Designing a minibinder against a Nocardia DUF4254 protein

A tryptophan on one of the target's helices is the landmark of this site, with leucines, alanines and a methionine nearby and acidic residues to one side. The target is a DUF4254 domain-containing protein from Nocardia, possibly just one domain of it, and the binder is a helical protein of 63 residues.

Target sequence: MPALSVNLPFSLDRTVTSPLAWPSDDELLVAIAGIHVGEHRLCQLANELGQLHDQLLAYDLARPDDPQTEDASPRAEIDWRRDELIFEIDVWVAERAPIPHRNAGLHTETIGAVIDRLAQTQTHASHLLMTLDAADPRVHAAWSHLAELANGYTDLTADILARSRRLPTRKDHR

Starting binder: MIEFLFKLAELLISWLKGGEPNDGTFEFLFRFFPYIAENPKSKEEVKKIIEQFKEAFEEKEEE

Predicted starting complex, target first:
């Protein structure tokens, strides 16, 4: 008689206390959700991105249909802070990513952009889960999309550490 | 938080009953529960969710 709680796949010992190791996809996502952040710098930045995407969603849901009452300044401030966090992630990565092989393929987005998209997608998927029936196809599609992005992060980081993938250069910090 | 946990469990059960257990979504969602189990206020809710998973898993195996 197996007990699921006994065989949980998440041994926290394997994921904690290595500040030079890259967080796993599930460590990032629980940090984005605010469930467990830990001490890893990328998880802390991901948690802040999750909070900003929650604020952005709340702002968008509270907007009236009357565009004359819309104030775009708070949204622009949120977007500016998102860009700042994305930049901090990309600095962390640039300081620690191994030099790619000569023939490494170019990835189209930075790690900061990837993590920002994870946060955006998780916020959307969570909103649908909390507002629709769990069996609704839109809920299933949103969570399947999140799972695809999480697997993409895992594949990308594995390729970067194997030096078989290179990241685009950030042009400017704004 | 507790409501979110129950909604996640409902989603996982919906995947199991809908015949989509090979989608990476099931494994992905299953990874959230260990982090929630560290919260002592949610222990009883976690036990209920584990029981719901056992029921859904046993129904699938019996078929």
């Amino acid at each position: 008689m197996p007990a699921l709680s006994v065989n949980l796949p998440f041994s926290l010992d394997r994921t904690v206390t290595s500040p030079l190791a890259w967080p796993s996809d599930d460590e990032l996502l629980v940090a984005i959700a605010g469930i467990h952040v830990g001490e890893h710098r990328l998880c802390q930045l991901a948690n802040e991105l999750g909070q900003l995407h929650d604020q952005l969603l709340a702002y968008d849901l509270a907007r009236p249909d009357d565009p004359q009452t819309e104030d775009a300044s708070p949204r622009a401030e949120i977007d500016w802070r998102r860009d700042e966090l994305i930049f901090e992630i990309d600095v962390w990565v640039a300081e620690r990513a191994p030099i790619p092989h000569r023939n490494a393929g170019l990835h189209t987005e930075t790690i900061g952009a990837v993590i920002d998209r994870l946060a955006q997608t998780q916020t959307h998927a969570s909103h649908l889960l909390m507002t629709l029936d769990a069996a609704d196809p839109r809920v299933h599609a949103a969570w399947s999309h999140l799972a695809e992005l999480a697997n993409g992060y895992t594949d990308l980081t594995a390729d970067i550490l194997a030096r078989s993938r290179r990241l685009p250069t950030r042009k400017d910090h704004r | 938080m507790i409501e979110f946990l129950f909604k996640l469990a409902e989603l996982l059960i919906s995947w199991l009953k809908g015949g989509e257990p090979n989608d990476g979504t099931f494994e992905f969602l299953f990874r959230f529960f260990p982090y929630i189990a560290e919260n002592p206020k949610s222990k009883e809710e976690v036990k209920k969710i584990i029981e719901q998973f056992k029921e859904a898993f046993e129904e699938k195996e019996e078929e």

All structures and binding changes here come from computer predictions of the interface, not from measurement. Each design mutates the parent, the best binder so far, and is compared with it. Target residues are labelled as such; all others belong to the binder.

Design 1 makes E3D, F4Y, L8K and P34A. In the first helix, E3 touches target M130, F4 meets target S126, L129, M130 and W143, and L8 rests against target L129 and W143. P34, in the second helix, contacts target F10. The set is predicted to impair binding severely and is dropped. No reliable binding arrangement emerges, but a lysine charge between nonpolar side chains is a plausible cause.

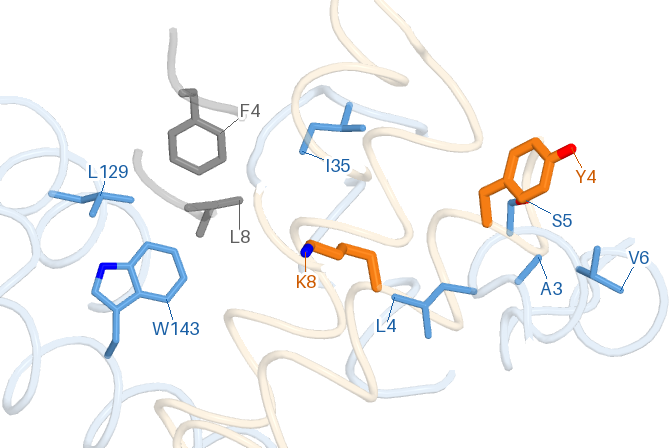
F4Y and L8K near target I35, L129 and W143, with old side chains gray, new ones orange and target residues blue. These views use one predicted model apiece and draw its polar contacts as dashes; the discussion ignores those that don't recur across predictions.

Design 2 pairs L8I with W15G. L8 lies against target L129 and W143, and W15 against target H140. The pair is predicted to impair binding, so the parent stays. The new contacts are uncertain. Isoleucine branches nearer the backbone than leucine and may fit differently, while glycine removes a whole ring system and tends to loosen helices.

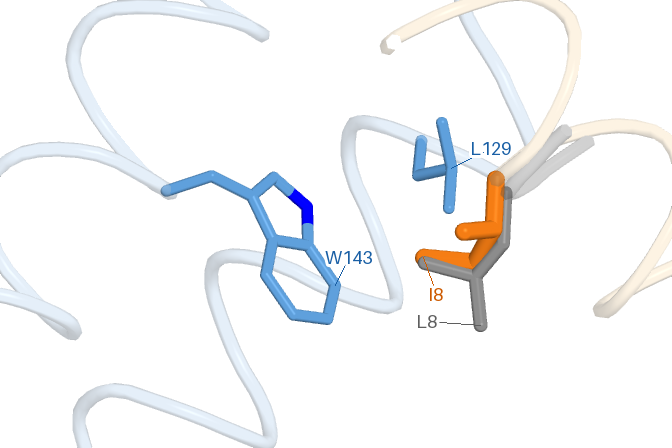
L8I beside target L129 and W143.

Design 3 combines L11Y and D23S. L11 sits among target L129, V139, H140 and W143, whereas the loop residue D23 has no lasting contact. These mutations are predicted to impair binding and are discarded. The binder's position is unresolved, though tyrosine may be too bulky for the space leucine fills.

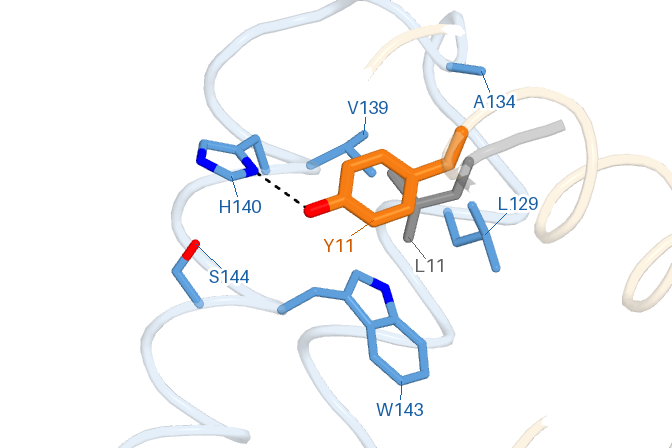
L11Y among target L129, V139, H140 and W143.

Design 4 introduces E10R and R31H. E10 only grazes target A134, while R31 forms a salt bridge with target D25 and leans on target D26. A large predicted loss of binding rules the pair out. There is no dependable structure to inspect, but histidine, shorter and mostly neutral, would replace arginine poorly beside aspartates.

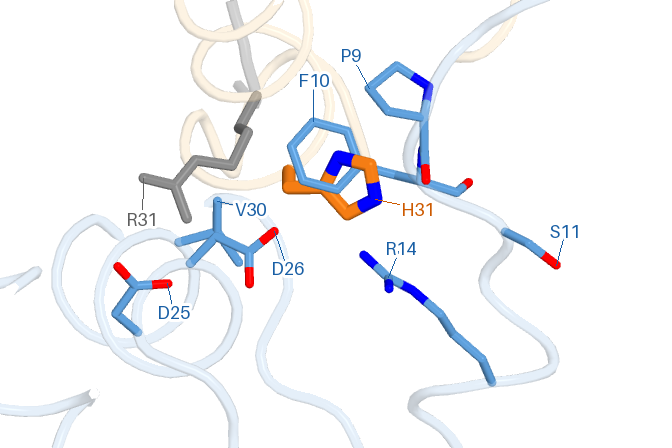
R31H near target D25, D26 and V30.

Design 5 makes E10N and R31F, again replacing the glutamate near target A134 and the arginine paired with target D25. This too is predicted to impair binding greatly and is set aside. Its contacts are unclear. Losing the salt bridge could explain both results, although both designs also remove E10.

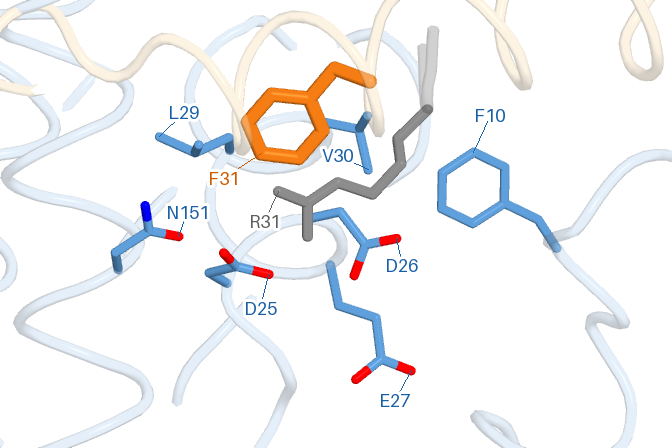
R31F near target D25, D26 and E27.

Design 6 carries F28I and L29Y in the second helix. F28 nestles among target L29, W143, L146, A147 and A150, and the binder's L29 adjoins target W143. Predicted binding is impaired, and neither mutation is kept. With no settled placement, we can only infer that isoleucine underfills the ring's space or that tyrosine crowds the tryptophan.

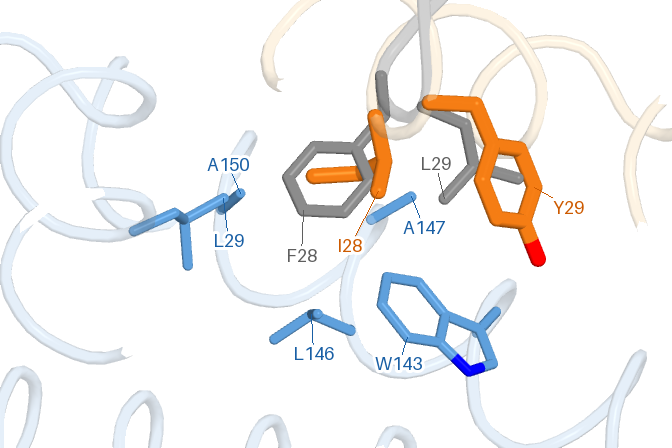
F28I and L29Y with target L29, W143, L146, A147 and A150.

Design 7 brings together F4Y, P21E, F32Y and Y35K. F4 meets target S126, L129, M130 and W143; P21 has no regular partner; F32 contacts target L29, V30, I35 and W143; and Y35 touches target F10, V30 and H36. The combination is predicted to improve binding and becomes the parent. The binder shifts, with Y4 hydrogen-bonding to target S126, Y32 to target Q122 and R31 to target N151. K35 forms a salt bridge with target E27, E21 stays free, and L11 loses target V139 and H140. Tyrosine plausibly suits a nonpolar patch with polar edges, though no mutation is isolated. F4Y also appeared in design 1, so a mutation's company matters.

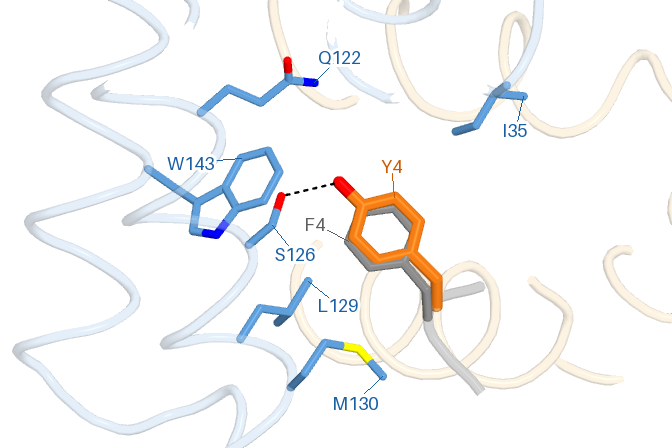
F4Y with target Q122, S126, L129, M130 and W143.

Design 8 tries E3K, L8W, L11Y and Y32I. E3 touches target M130, both leucines contact target L129 and W143, and Y32 bonds to target Q122. The changes are predicted to impair binding sharply and are abandoned. No trustworthy complex results. Larger rings may overcrowd the leucine positions, and isoleucine cannot supply the tyrosine's hydrogen bond.

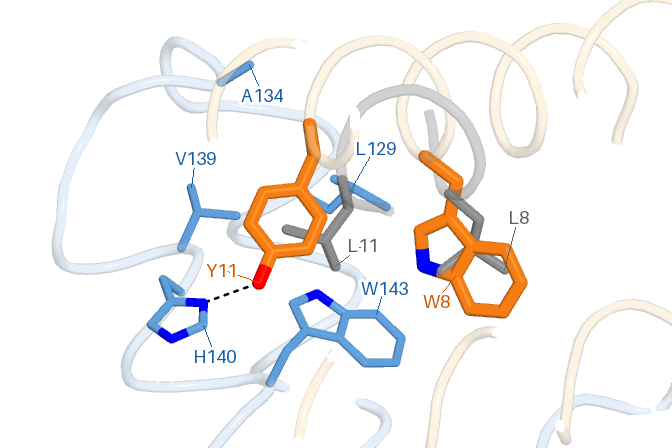
L11Y and L8W around target L129, H140 and W143.

Design 9 makes M1S and K35M. The terminal M1 touches target I35, and K35 lies along target D26, E27 and V30, with a salt bridge to that glutamate. Together they are predicted to improve binding, giving a new parent. S1 has no persistent contact, and M35 keeps target D26 and V30 without the salt bridge. R31 trades its bond to target N151 for a further salt bridge, with target D26. Methionine may suit the neighbouring valine while leaving the aspartate to R31, although M1S could also contribute.

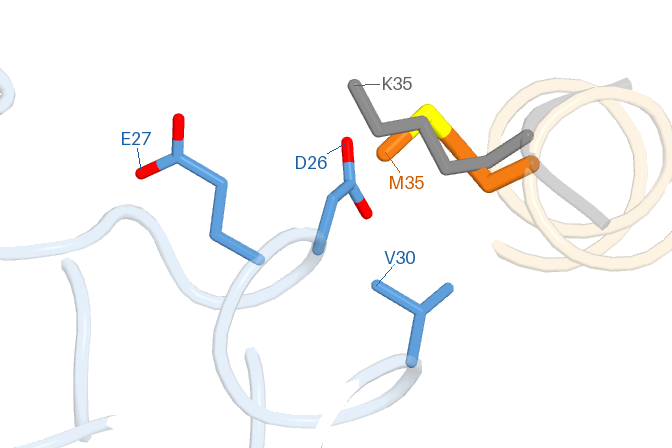
K35M alongside target D26, E27 and V30.

Design 10 combines L8F, R31E, Y32Q and E38D. L8 contacts target L129 and W143, R31 pairs with target D25 and D26, Y32 bonds to target Q122, and E38 touches target I35. The prediction is a major impairment of binding, and the parent stands. The interface is poorly defined, but glutamate facing aspartates should be repelled, and glutamine gives up the ring beside target W143.

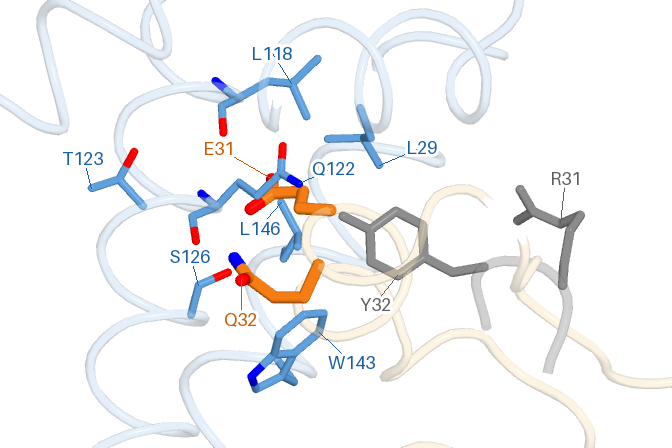
Y32Q and R31E, with target L29, Q122 and W143 drawn.

Design 11 pairs G18S with I36N. G18, in the first helix, has no consistent contact, and I36, in the second, rests on target I35. The pair is predicted to improve binding and is carried forward. S18 just brushes target H140, and N36 skims target V30 and I35. Elsewhere, S14 gains a hydrogen bond to the backbone of target A134, and D23 one to target S144. The benefit may therefore be indirect, through better seating of the binder.

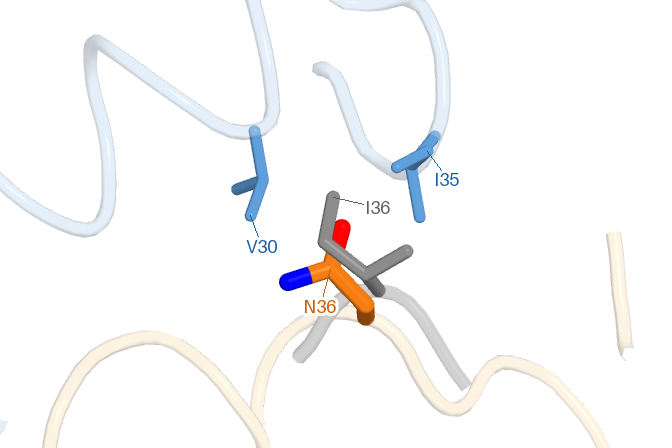
I36N next to target V30 and I35.

Design 12 introduces L11K and F28N. L11 lies against target L129 and W143, and F28 fills the space among target L29, W143, L146, A147 and A150. Binding is predicted to be heavily impaired, so both are dropped. The binder finds no convincing position, probably because charged or polar groups would have to shed water without finding partners on this greasy surface.

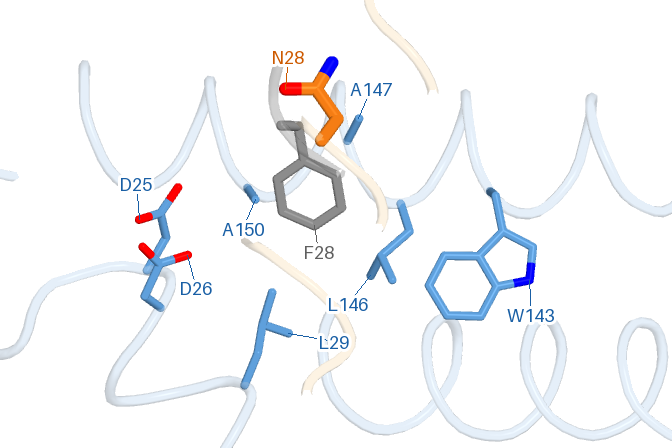
F28N among target L29, W143, L146, A147 and A150.

Design 13 changes the second helix with E27D, F28E, L29M and N36S. F28 and L29 both contact target W143, while E27 lightly touches target P9, and N36 target V30 and I35. This set is predicted to impair binding substantially and goes no further. Its contacts cannot be assigned, but the acid at position 28 is the likeliest culprit, replacing a ring in a nonpolar hollow near target aspartates.

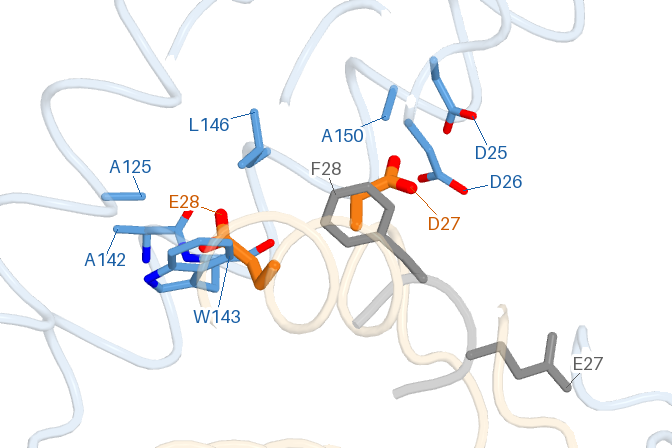
F28E and E27D, with target D25, D26, W143 and L146 drawn.

Design 14 makes F26W, in the second helix, and N39V, in the loop after it. Neither original residue keeps contact with the target. The mutations are predicted to impair binding greatly and are rejected. The new side chains also stay clear, yet the binder moves. D23 loses target S144 and T25 loses target S144 and A147, while Y4 regains target L129 and L11 regains target V139 and H140. A change in the binder's own packing may be responsible.

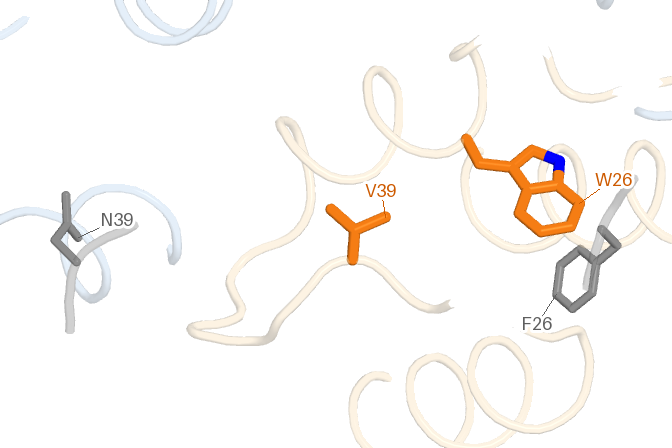
N39V and F26W, with no target residue close enough to draw.

Design 15 carries Y4K, L11N, Y32F and M35L. Y4 bonds to target S126 and Y32 to target Q122, L11 contacts target L129 and W143, and M35 runs along target D26, E27 and V30. Predicted binding is severely impaired, leaving the parent in place. No clear binding mode appears. Both tyrosine hydroxyls vanish and a leucine turns polar, and either loss could matter.

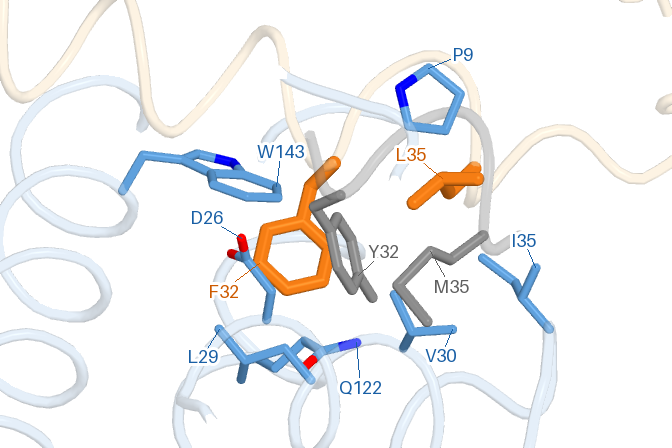
Y32F and M35L near target D26, V30, Q122 and W143.

Design 16 tries K7Y, L8V, E10F and P34M. K7 hydrogen-bonds to the backbone of target L129 and L132, L8 meets target L129 and W143, E10 grazes target A134, and P34 now lacks a partner. The set is predicted to impair binding by a wide margin and is discarded. The geometry is uncertain, but tyrosine is unlikely to reproduce lysine's bonds to backbone carbonyls, and valine may leave a gap.

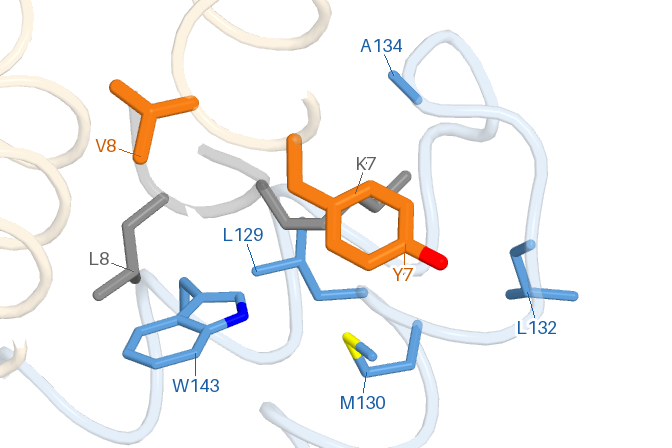
K7Y and L8V beside target L129, M130, L132 and W143.

Design 17 pairs N22L, in a loop, with K60W, in the third helix. Neither parent residue has a stable target contact. A steep predicted loss of binding keeps the parent unchanged. The replacements make no lasting contacts either, but the bonds from S14 to target A134 and from D23 to target S144 disappear. Leucine may reshape the loop next to D23, though the contacts alone do not explain so large an effect.

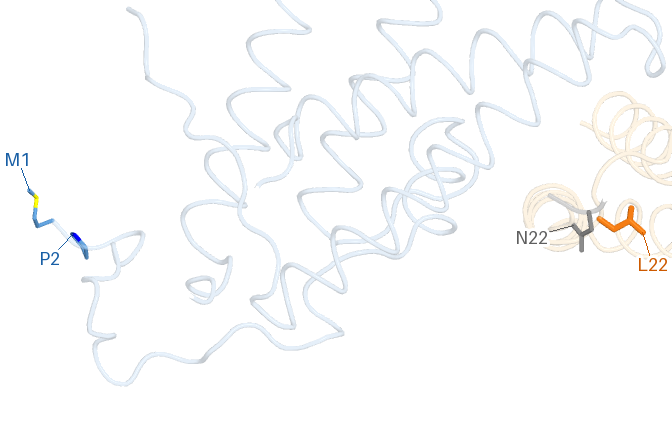
N22L near target M1 and P2.

Design 18 combines S14A, D23S, T25V and E38F. S14 bonds to target A134 and H140, D23 bonds to target S144, T25 rests on target S144 and A147, and E38 touches target I35. The combination is predicted to impair binding strongly and is not kept. As the binder shifts, V25 retains the threonine's contacts, but A14 only skims target A134 and A135, S23 and F38 lose touch, and W15 leaves target S144. The missing hydrogen bonds are a likely cause.

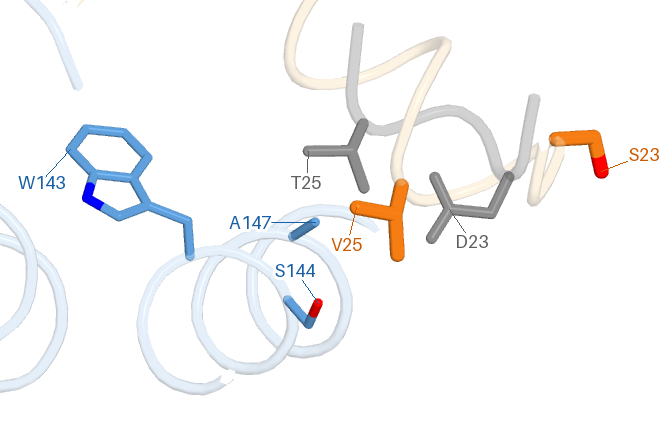
T25V and D23S by target W143, S144 and A147.

The best binder is design 11, which differs from the start by M1S, F4Y, G18S, P21E, F32Y, Y35M and I36N. It is predicted to bind far better, and its interface is modelled with confidence.

Final binder: SIEYLFKLAELLISWLKSGEENDGTFEFLFRYFPMNAENPKSKEEVKKIIEQFKEAFEEKEEE

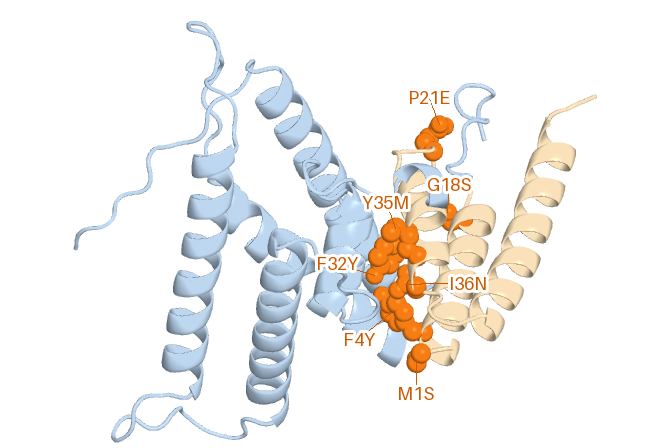
The whole final complex, with the target pale blue, the binder pale orange and side chains that differ from the start as orange spheres.

The predictions favor a close-fitting nonpolar core around target W143 and L129, built from leucines at binder positions 8, 11 and 29 and phenylalanine at 28. Around it, they favor tyrosines at 4 and 32 reaching target S126 and Q122, arginine at 31 facing target D25 and D26, and methionine at 35 beside target V30. At the rim, K7, S14 and D23 supply hydrogen bonds, and W15 covers target H140. Since mutations always came in groups, these preferences are inferences. The predictions argue against charge, polarity or altered shape in the core, against removing R31 or the rim's hydrogen bonds, and against assuming that positions outside the interface can freely take greasier side chains.